Designing an antibody Fv against a DUF5615 protein

Our target is a DUF5615 domain-containing protein from Pseudomonadota. Its site is a patch of helices and loops, where arginines sit beside exposed hydrophobic side chains.

Here is the target: MKLLLDENLSRRLVPFLQHAYPGTSQVVLLGLESASDREVWQKAKDDGYVIVTRDADFQELSLVWGQPPKVVRLRTLNQTRAATLKVLLDHRELIVESLVTHGLASVEIIP

And here is the starting Fv: VH: QVQLQESGPGLVKPSETLSLTCTVSGFSISGQEMHWVRQAPGKGLEWLGVINSLGFTYYNTPFTSRLTISVDTSKNQFSLKLSSVTAADTAVYYCARLDLADNMHWGQGTLVTVSS VL: EIVLTQSPDFQSVTPKEKVTITCRASQSVGKDLHWYQQKPDQSPKLLIKHATQLLSGIPSRFSGSGSGTDFTLTINSLEAEDAATYYCQQDYDLPFTFGQGTKLEIK

Predicted complex (target, then binder):
Amino acid sequence: MKLLLDENLSRRLVPFLQHAYPGTSQVVLLGLESASDREVWQKAKDDGYVIVTRDADFQELSLVWGQPPKVVRLRTLNQTRAATLKVLLDHRELIVESLVTHGLASVEIIP
Amino acid sequence: QVQLQESGPGLVKPSETLSLTCTVSGFSISGQEMHWVRQAPGKGLEWLGVINSLGFTYYNTPFTSRLTISVDTSKNQFSLKLSSVTAADTAVYYCARLDLADNMHWGQGTLVTVSS
Amino acid sequence: EIVLTQSPDFQSVTPKEKVTITCRASQSVGKDLHWYQQKPDQSPKLLIKHATQLLSGIPSRFSGSGSGTDFTLTINSLEAEDAATYYCQQDYDLPFTFGQGTKLEIK
């Protein structure tokens, strides 16, 4: 499972996520810093990314356009780089179970 | 304002442990991404390892068995230990800090010579 | 491990001339490629981050371009103080790596 981190998530997470989520990237690292949500959606679909975001916009797109891509929404209160990294590492099994095993289009990680 | 200063013995004997300290002034090291880099005389830059803002460490592949990077927040210091040194470990050792704007700040470096 | 290969290894350049240094990554690093300048007996100095973003205080004659695997550092009108060794560096994937360096000298 490879992640595409939304613009609001730090690119500094990428190297520390590679072991758990090989091939993970971030919208700025793919040259998508000026891209619309539709363009990011299409890139994630074409290249097999799971979108990681903090807002509802990509979940709403999932309802309208359907999966793929799948979406992880982070609703945790602590938004520091350290806390965000910990959330993604600690919840990997839950994310894989929800999106792959149960085939859900999205999962929310809540505090 | 923020200064990084490497310190340690300038001479280390083969097979012993090289031990360096990076002292940070003007800034708390808690939650910082800190790097160690070295440069053998007349050679290029070699990345050694990192301790990230969560406290995870990662060491470059050739050093995984010999390198330890640690933090002491009570002393505002980062440390490097490299065991079983040889002449090939003779280099200038730099500590470096990545700030929140993704700018890298470097210490002055300290030369360590491995010689009998 | 991502290998960065710089070209050329060495270049002797007349002042005011344009200098181009390339960095090729063994696999895509997106835009997570940075350029450093190092003068003799000095620490490395970050010039350009994220392939194209010039740091504050760096002269505008320096520019960077590229993404993925092929990157370029350009000095549009070389000054005497630009004599140094230049390194590319990636922090897309662990271990982080440097290119082998490009030494610029003034003719």
């Amino acid at each position: 499972m490879k992640l595409l981190l939304d613009e609001n998530l730090s690119r500094r997470l990428v190297p520390f996520l590679q072991h758990a989520y090989p091939g993970t990237s971030q919208v700025v690292l793919l040259g998508l810093e000026s891209a619309s949500d539709r363009e990011v959606w299409q890139k994630a679909k074409d290249d097999g990314y799971v979108i990681v975001t903090r807002d509802a916009d990509f979940q709403e797109l999932s309802l309208v356009w359907g999966q793929p891509p799948k979406v992880v929404r982070l609703r945790t209160l602590n938004q520091t780089r350290a806390a965000t990294l910990k959330v993604l590492l600690d919840h990997r099994e839950l994310i894989v179970e929800s999106l792959v095993t149960h085939g859900l289009a999205s999962v929310e990680i809540i505090p | 304002q923020v200064q990084l200063q490497e310190s340690g013995p300038g001479l280390v004997k083969p097979s012993e442990t090289l031990s360096l300290t990076c002292t940070v002034s003007g800034f708390s090291i808690s939650g910082q991404e800190m790097h160690w880099v070295r440069q053998a005389p007349g050679k290029g830059l070699e990345w050694l390892g990192v301790i990230n803002s969560l406290g995870f460490t990662y060491y470059n592949t050739p050093f995984t068995s010999r390198l330890t990077i640690s933090v002491d927040t009570s002393k505002n210091q980062f440390s490097l230990k490299l065991s079983s040194v040889t002449a090939a470990d003779t280099a200038v050792y730099y500590c470096a800090r990545l700030d929140l704007a993704d700018n890298m700040h470097w210490g002055q470096g300290t030369l360590v010579t491995v010689s009998s | 491990e991502i290998v960065l290969t710089q070209s050329p290894d060495f270049q002797s350049v007349t002042p005011k001339e344009k200098v181009t240094i390339t960095c090729r990554a063994s696999q895509s690093v997106g835009k997570d490629l940075h350029w450093y300048q190092q003068k003799p007996d000095q620490s490395p100095k970050l010039l350009i981050k994220h392939a194209t973003q010039l740091l504050s205080g760096i002269p505008s004659r320096f520019s960077g371009s590229g993404s993925g695997t092929d990157f370029t550092l350009t000095i549009n009108s070389l000054e005497a103080e630009d004599a140094a060794t230049y390194y590319c560096q990636q922090d897309y994937d662990l271990p982080f790596t440097f290119g082998q360096g490009t030494k610029l000298e003034i003719k």

Numbering is sequential along each chain. Binder residues carry a VH or VL label, and all others belong to the target. Every structure and binding effect here comes from computation, with nothing measured at the bench.

We begin in CDR-L1 with VL p.Asp32Gly, and computed binding goes up. The aspartate rests against Leu29, which glycine only grazes, but neighbouring VL Lys31 now settles against Leu29 and Gly31. Removing a charge beside a leucine may let the loop fit more comfortably. This mutant becomes the current lead, on which we build until something beats it.

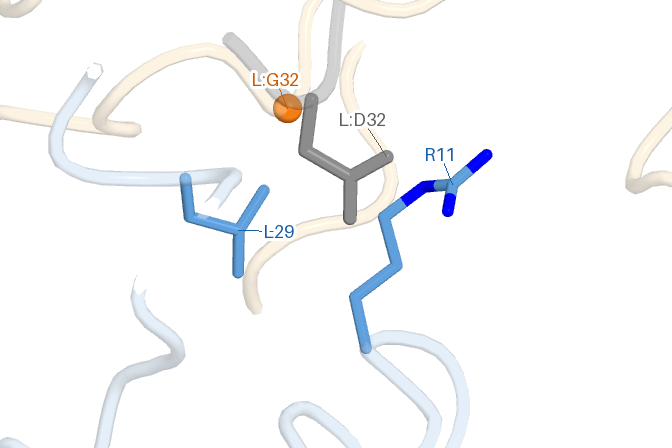
VL p.Asp32Gly near Arg11 and Leu29, with the old side chain in gray, the new residue in orange and target residues in blue. Each close-up shows one of several predicted models, with close polar atoms joined by dashes; the text counts only contacts that most of the models share.

In CDR-H3, VH p.Leu98Asp leaves predicted binding about the same. Like leucine, aspartate lies against Arg12, and it adds salt bridges to Arg12 and Arg81, while VH Asp102 also pairs with Arg12. However, VH Glu33 loses its bridge to Arg12, and the VH Leu100 backbone loses its hydrogen bond to Arg81. The changes seem to cancel, and we keep leucine.

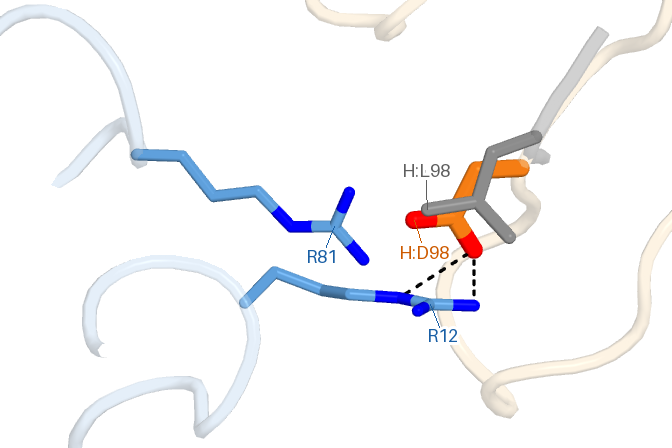
VH p.Leu98Asp beside Arg12 and Arg81.

VL p.Phe96Leu, in CDR-L3, brings a large predicted loss. The phenylalanine sits against Pro15, and aromatic faces generally suit proline rings. Perhaps the smaller leucine cannot supply that surface, though the mutant has no reliable modelled complex to inspect.

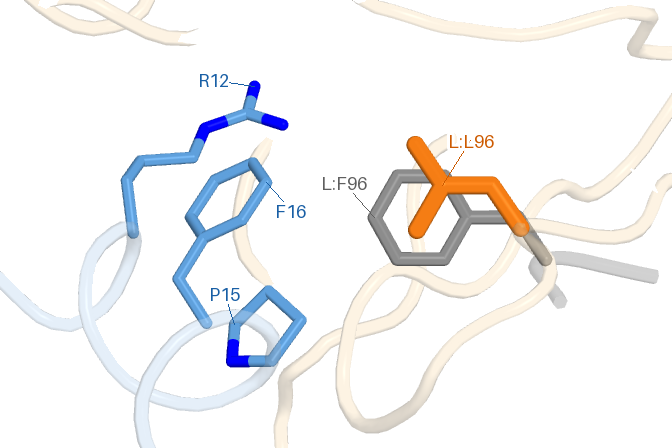
VL p.Phe96Leu with Arg12, Pro15 and Phe16.

In the same loop, VL p.Tyr92Arg makes little difference to computed binding. Tyrosine lies along Val14 and Gln18 and hydrogen-bonds to the Thr24 backbone, whereas arginine only skims this area. VL Asp93 also parts from Gln18, and VH Leu54 from Ala82. The contacts don't explain why this costs so little. Tyrosine stays.

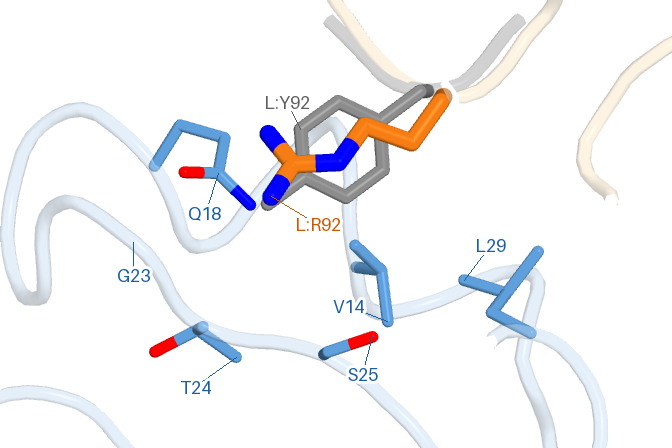
VL p.Tyr92Arg among Val14, Gln18, Thr24 and Leu29.

Back in CDR-L1, VL p.Lys31Ile is predicted to be roughly neutral. Lysine touches Leu29 and Gly31, and its backbone hydrogen-bonds to that of Leu29. Isoleucine contacts Val28 and Leu29 but lacks that bond, which looks like an even trade. The current lead stands.

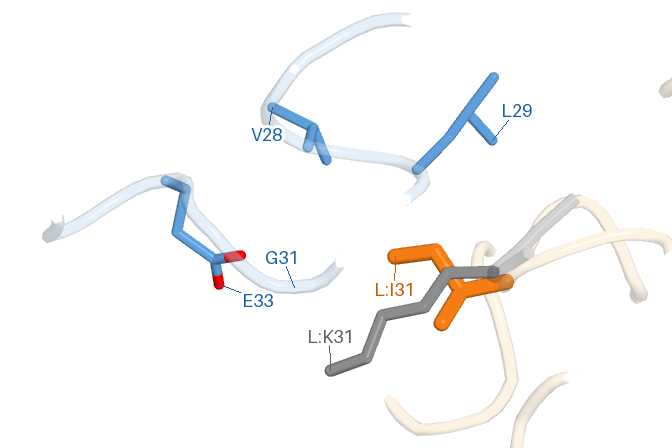
VL p.Lys31Ile near Val28, Leu29 and Gly31.

With VL p.Leu94Tyr, in CDR-L3, computed binding goes down sharply. Leucine nestles against Pro15 and Phe16, and the mutant cannot be placed with confidence. A plausible reading is that tyrosine is too bulky here.

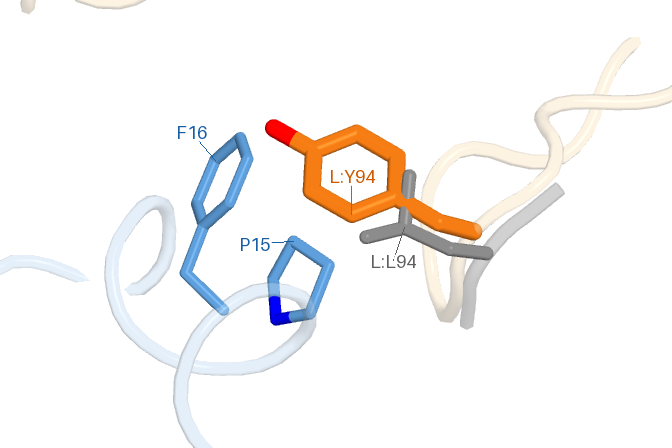
VL p.Leu94Tyr laid onto the earlier design's pose, beside Pro15 and Phe16.

Over in CDR-H2, VH p.Asn52Ile holds predicted binding about level. Isoleucine keeps the asparagine's contact with Phe16 and adds Ala82, while VH Glu33 pairs with Arg81 and VH Phe56 meets Leu85. In exchange, VH Leu54 leaves Ala82 and Leu85, and VH Leu100 loses its backbone bond to Arg81. Contacts appear merely to be redistributed, and asparagine remains.

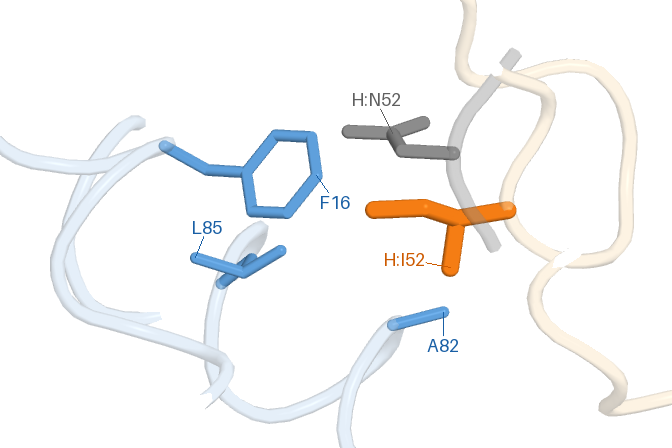
VH p.Asn52Ile with Phe16, Ala82 and Leu85.

The mutation VL p.Leu94Asp is predicted to weaken binding greatly. No dependable complex emerges, but it puts a charge where leucine covers Pro15 and Phe16, and burying a carboxylate is costly. Taken with the tyrosine result, this suggests a need for a nonpolar side chain of moderate size.

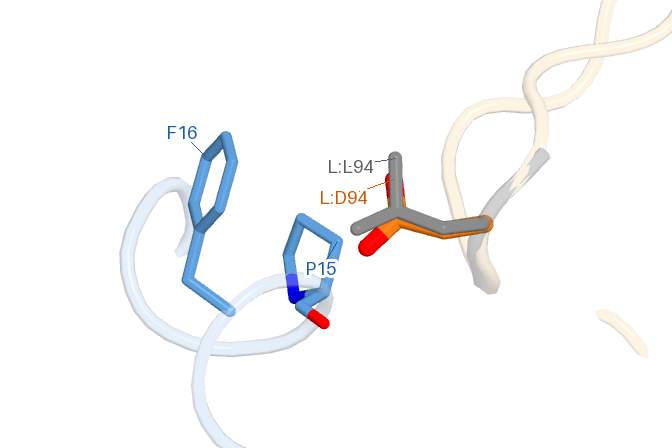
VL p.Leu94Asp superimposed on the earlier design's pose, with Pro15 and Phe16.

Also in CDR-L3, VL p.Asp91Ile gives a steep predicted loss. The aspartate lies against Arg12 and forms a salt bridge with it. How the mutant would sit is uncertain, but isoleucine cannot balance that positive charge, which is the likely problem.

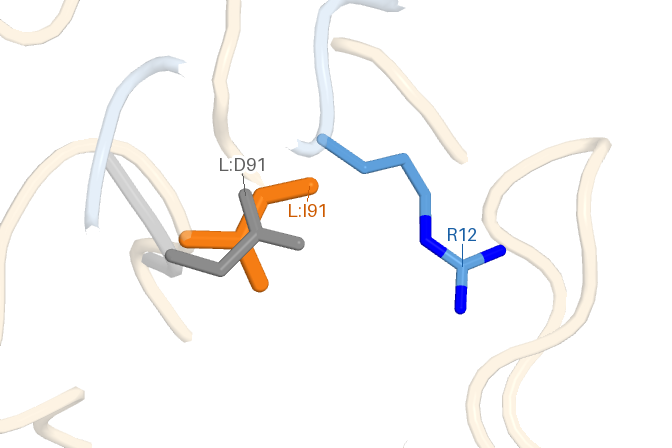
VL p.Asp91Ile next to Arg12.

We return to CDR-H3 for VH p.Leu98Pro, and computed binding goes up substantially. Proline touches Arg12, just as leucine does. VH Asp102 gains a salt bridge to Arg12 and loses the one to Arg81, while VL His50 eases away from Arg11 and VL Asp91 from Arg12. These shifts hardly account for so large an effect; proline may hold the loop in a favorable shape. We carry it forward alongside VL Gly32.

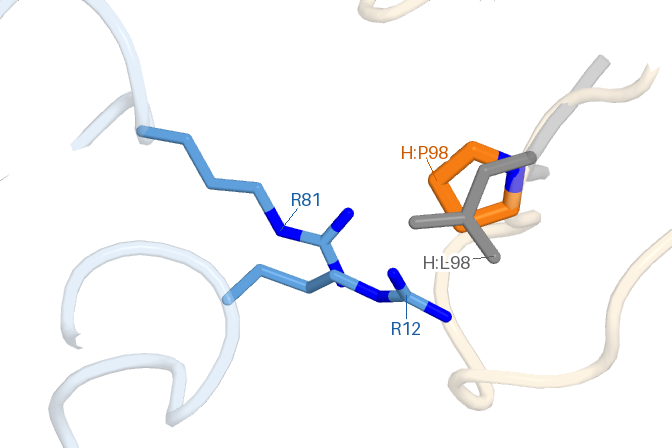
VH p.Leu98Pro beside Arg12 and Arg81.

Further along that loop, VH p.Asp102Met is predicted to weaken binding severely. In the current lead, this aspartate forms salt bridges with Arg11 and Arg12. The mutant yields no trustworthy arrangement, probably because neutral methionine cannot replace that charge pairing.

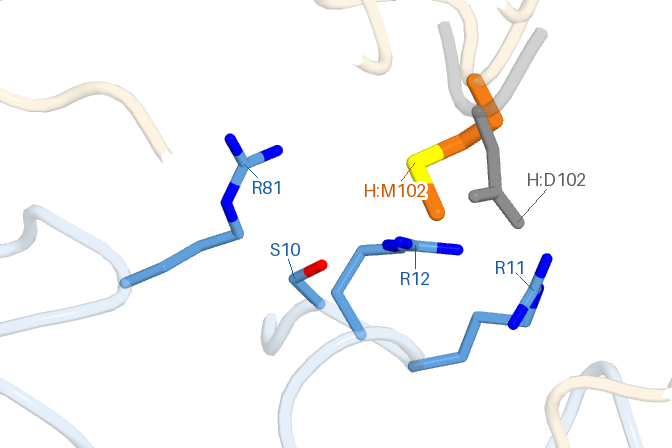
VH p.Asp102Met with Arg11, Arg12 and Arg81.

VH p.Pro98Glu sends computed binding far down. Glutamate keeps the Arg12 contact and adds salt bridges to Arg12 and Arg81, while VH Asp102 trades its Arg12 bridge for Arg81. As with aspartate at this position, new bridges bring no net benefit. The acids may compete for the same arginines, and here proline's rigidity is lost too. Proline stays.

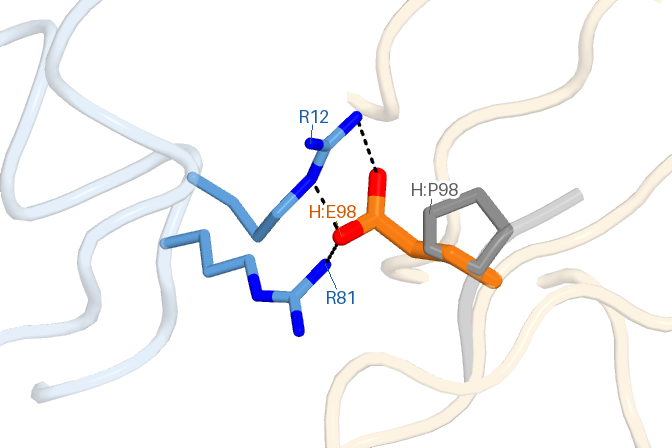
VH p.Pro98Glu beside Arg12 and Arg81.

In CDR-L1, VL p.Lys31Leu produces a predicted gain. Leucine gives up the lysine's Gly31 contact but stays against Leu29 and, unlike isoleucine, preserves the backbone hydrogen bond. Elsewhere, VL Gln53 gains a hydrogen bond to the target's Glu33, VH Asp102 closes against Arg11, and VL Tyr92 leaves Leu29. Leucine may offer a hydrophobic partner without disturbing the backbone. It joins the current lead.

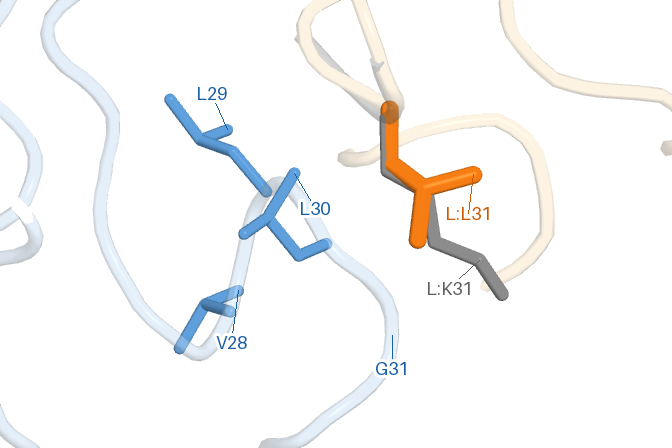
VL p.Lys31Leu along Val28, Leu29, Leu30 and Gly31.

For VL p.Asp91Gln, in CDR-L3, we see a large predicted loss. Salt bridges to Arg11 and Arg12 give way to hydrogen bonding with Arg12, and positive VL Lys49 ends up near Arg11. VL His50 also loses touch with Val28, and VL Tyr92 loses its hydrogen bond to Gln18. Since neither glutamine nor isoleucine can stand in, the negative charge itself seems to matter.

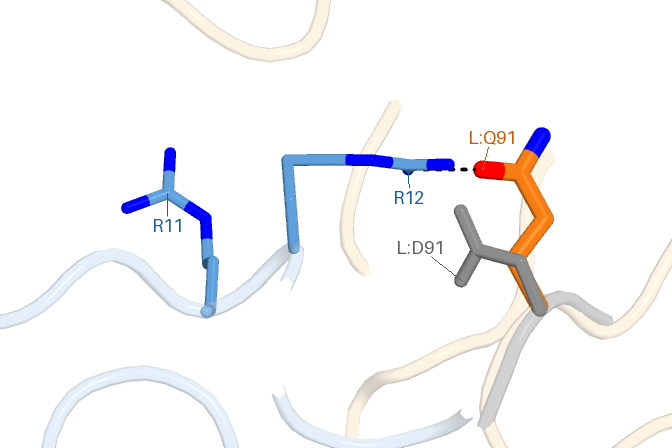
VL p.Asp91Gln with Arg11 and Arg12.

VL p.His50Trp, in CDR-L2, is predicted to weaken binding. Histidine hydrogen-bonds to Arg11 and rests against it and Val28. Tryptophan spreads over Arg11, Arg12 and Leu29 without that bond. Arg11 also loses its bridge to VL Asp91 and its packing with VH Asp102, and VL Gln53 lets go of the target's Glu33. The larger ring apparently disrupts a polar network, and we keep histidine.

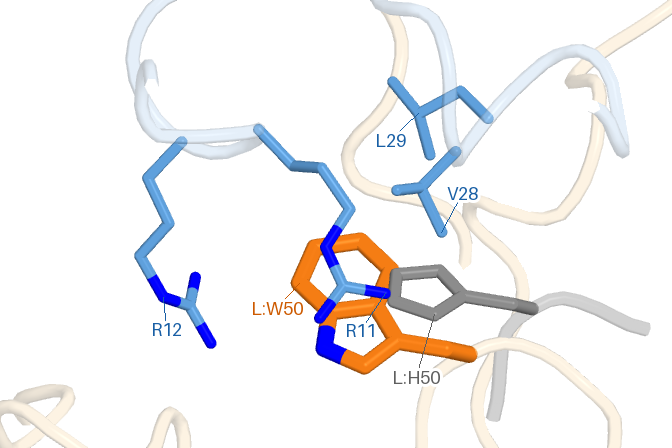
VL p.His50Trp among Arg11, Arg12, Val28 and Leu29.

With VL p.Leu31Val, computed binding goes down a long way. Valine retains the packing and backbone bond with Leu29, so the local contacts don't explain it. Further off, VL Tyr92 abandons Gln18 for Leu29, hinting that the shorter side chain lets its surroundings rearrange. Leucine stays.

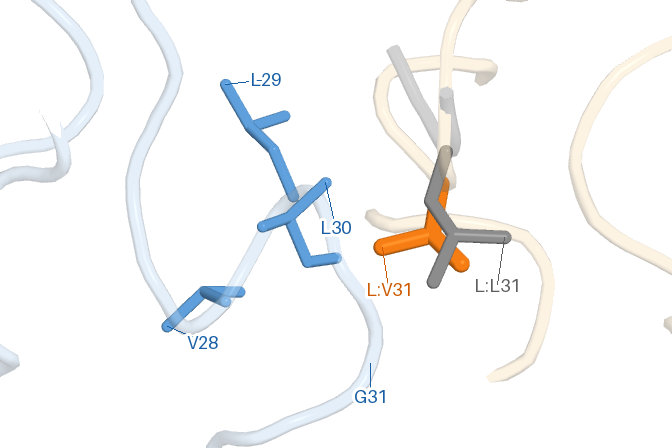
VL p.Leu31Val along Val28, Leu29, Leu30 and Gly31.

The best design overall therefore combines VL p.Asp32Gly, VH p.Leu98Pro and VL p.Lys31Leu. Its predicted binding is far stronger than at the start, and its interface is modelled with confidence.

Here is its sequence: VH: QVQLQESGPGLVKPSETLSLTCTVSGFSISGQEMHWVRQAPGKGLEWLGVINSLGFTYYNTPFTSRLTISVDTSKNQFSLKLSSVTAADTAVYYCARPDLADNMHWGQGTLVTVSS VL: EIVLTQSPDFQSVTPKEKVTITCRASQSVGLGLHWYQQKPDQSPKLLIKHATQLLSGIPSRFSGSGSGTDFTLTINSLEAEDAATYYCQQDYDLPFTFGQGTKLEIK

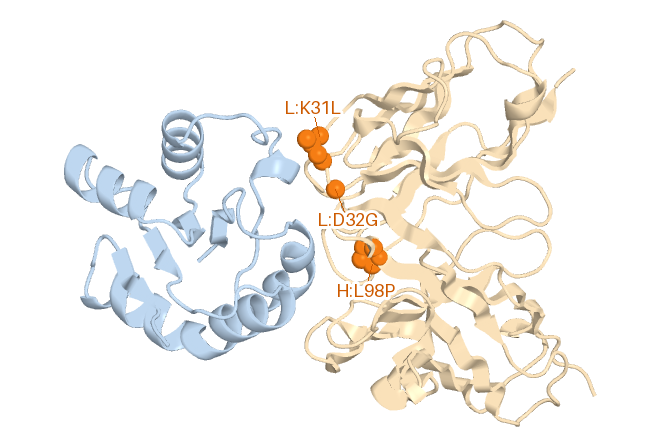
The whole final complex, with the target in pale blue, the binder in pale orange and side chains that differ from the start as orange spheres.

So what does this target want? The predictions favor aspartates at VL 91 and VH 102, facing the cluster of Arg11, Arg12 and Arg81, with VL His50 hydrogen-bonding to Arg11. Over Pro15 and Phe16, they favor a medium nonpolar side chain, VL Leu94, and an aromatic ring, VL Phe96. The improvements seem to come from shape: proline at VH 98, and leucine and glycine at VL 31 and 32 beside Leu29. VH 52 and VL 92 each tolerate the substitution tried.

The predictions argue against neutralizing those aspartates, adding bulk or charge at VL 94, enlarging VL 50, or shrinking VL 96 or VL Leu31. Nor do they reward another acid at VH 98, where new salt bridges come at the expense of existing ones.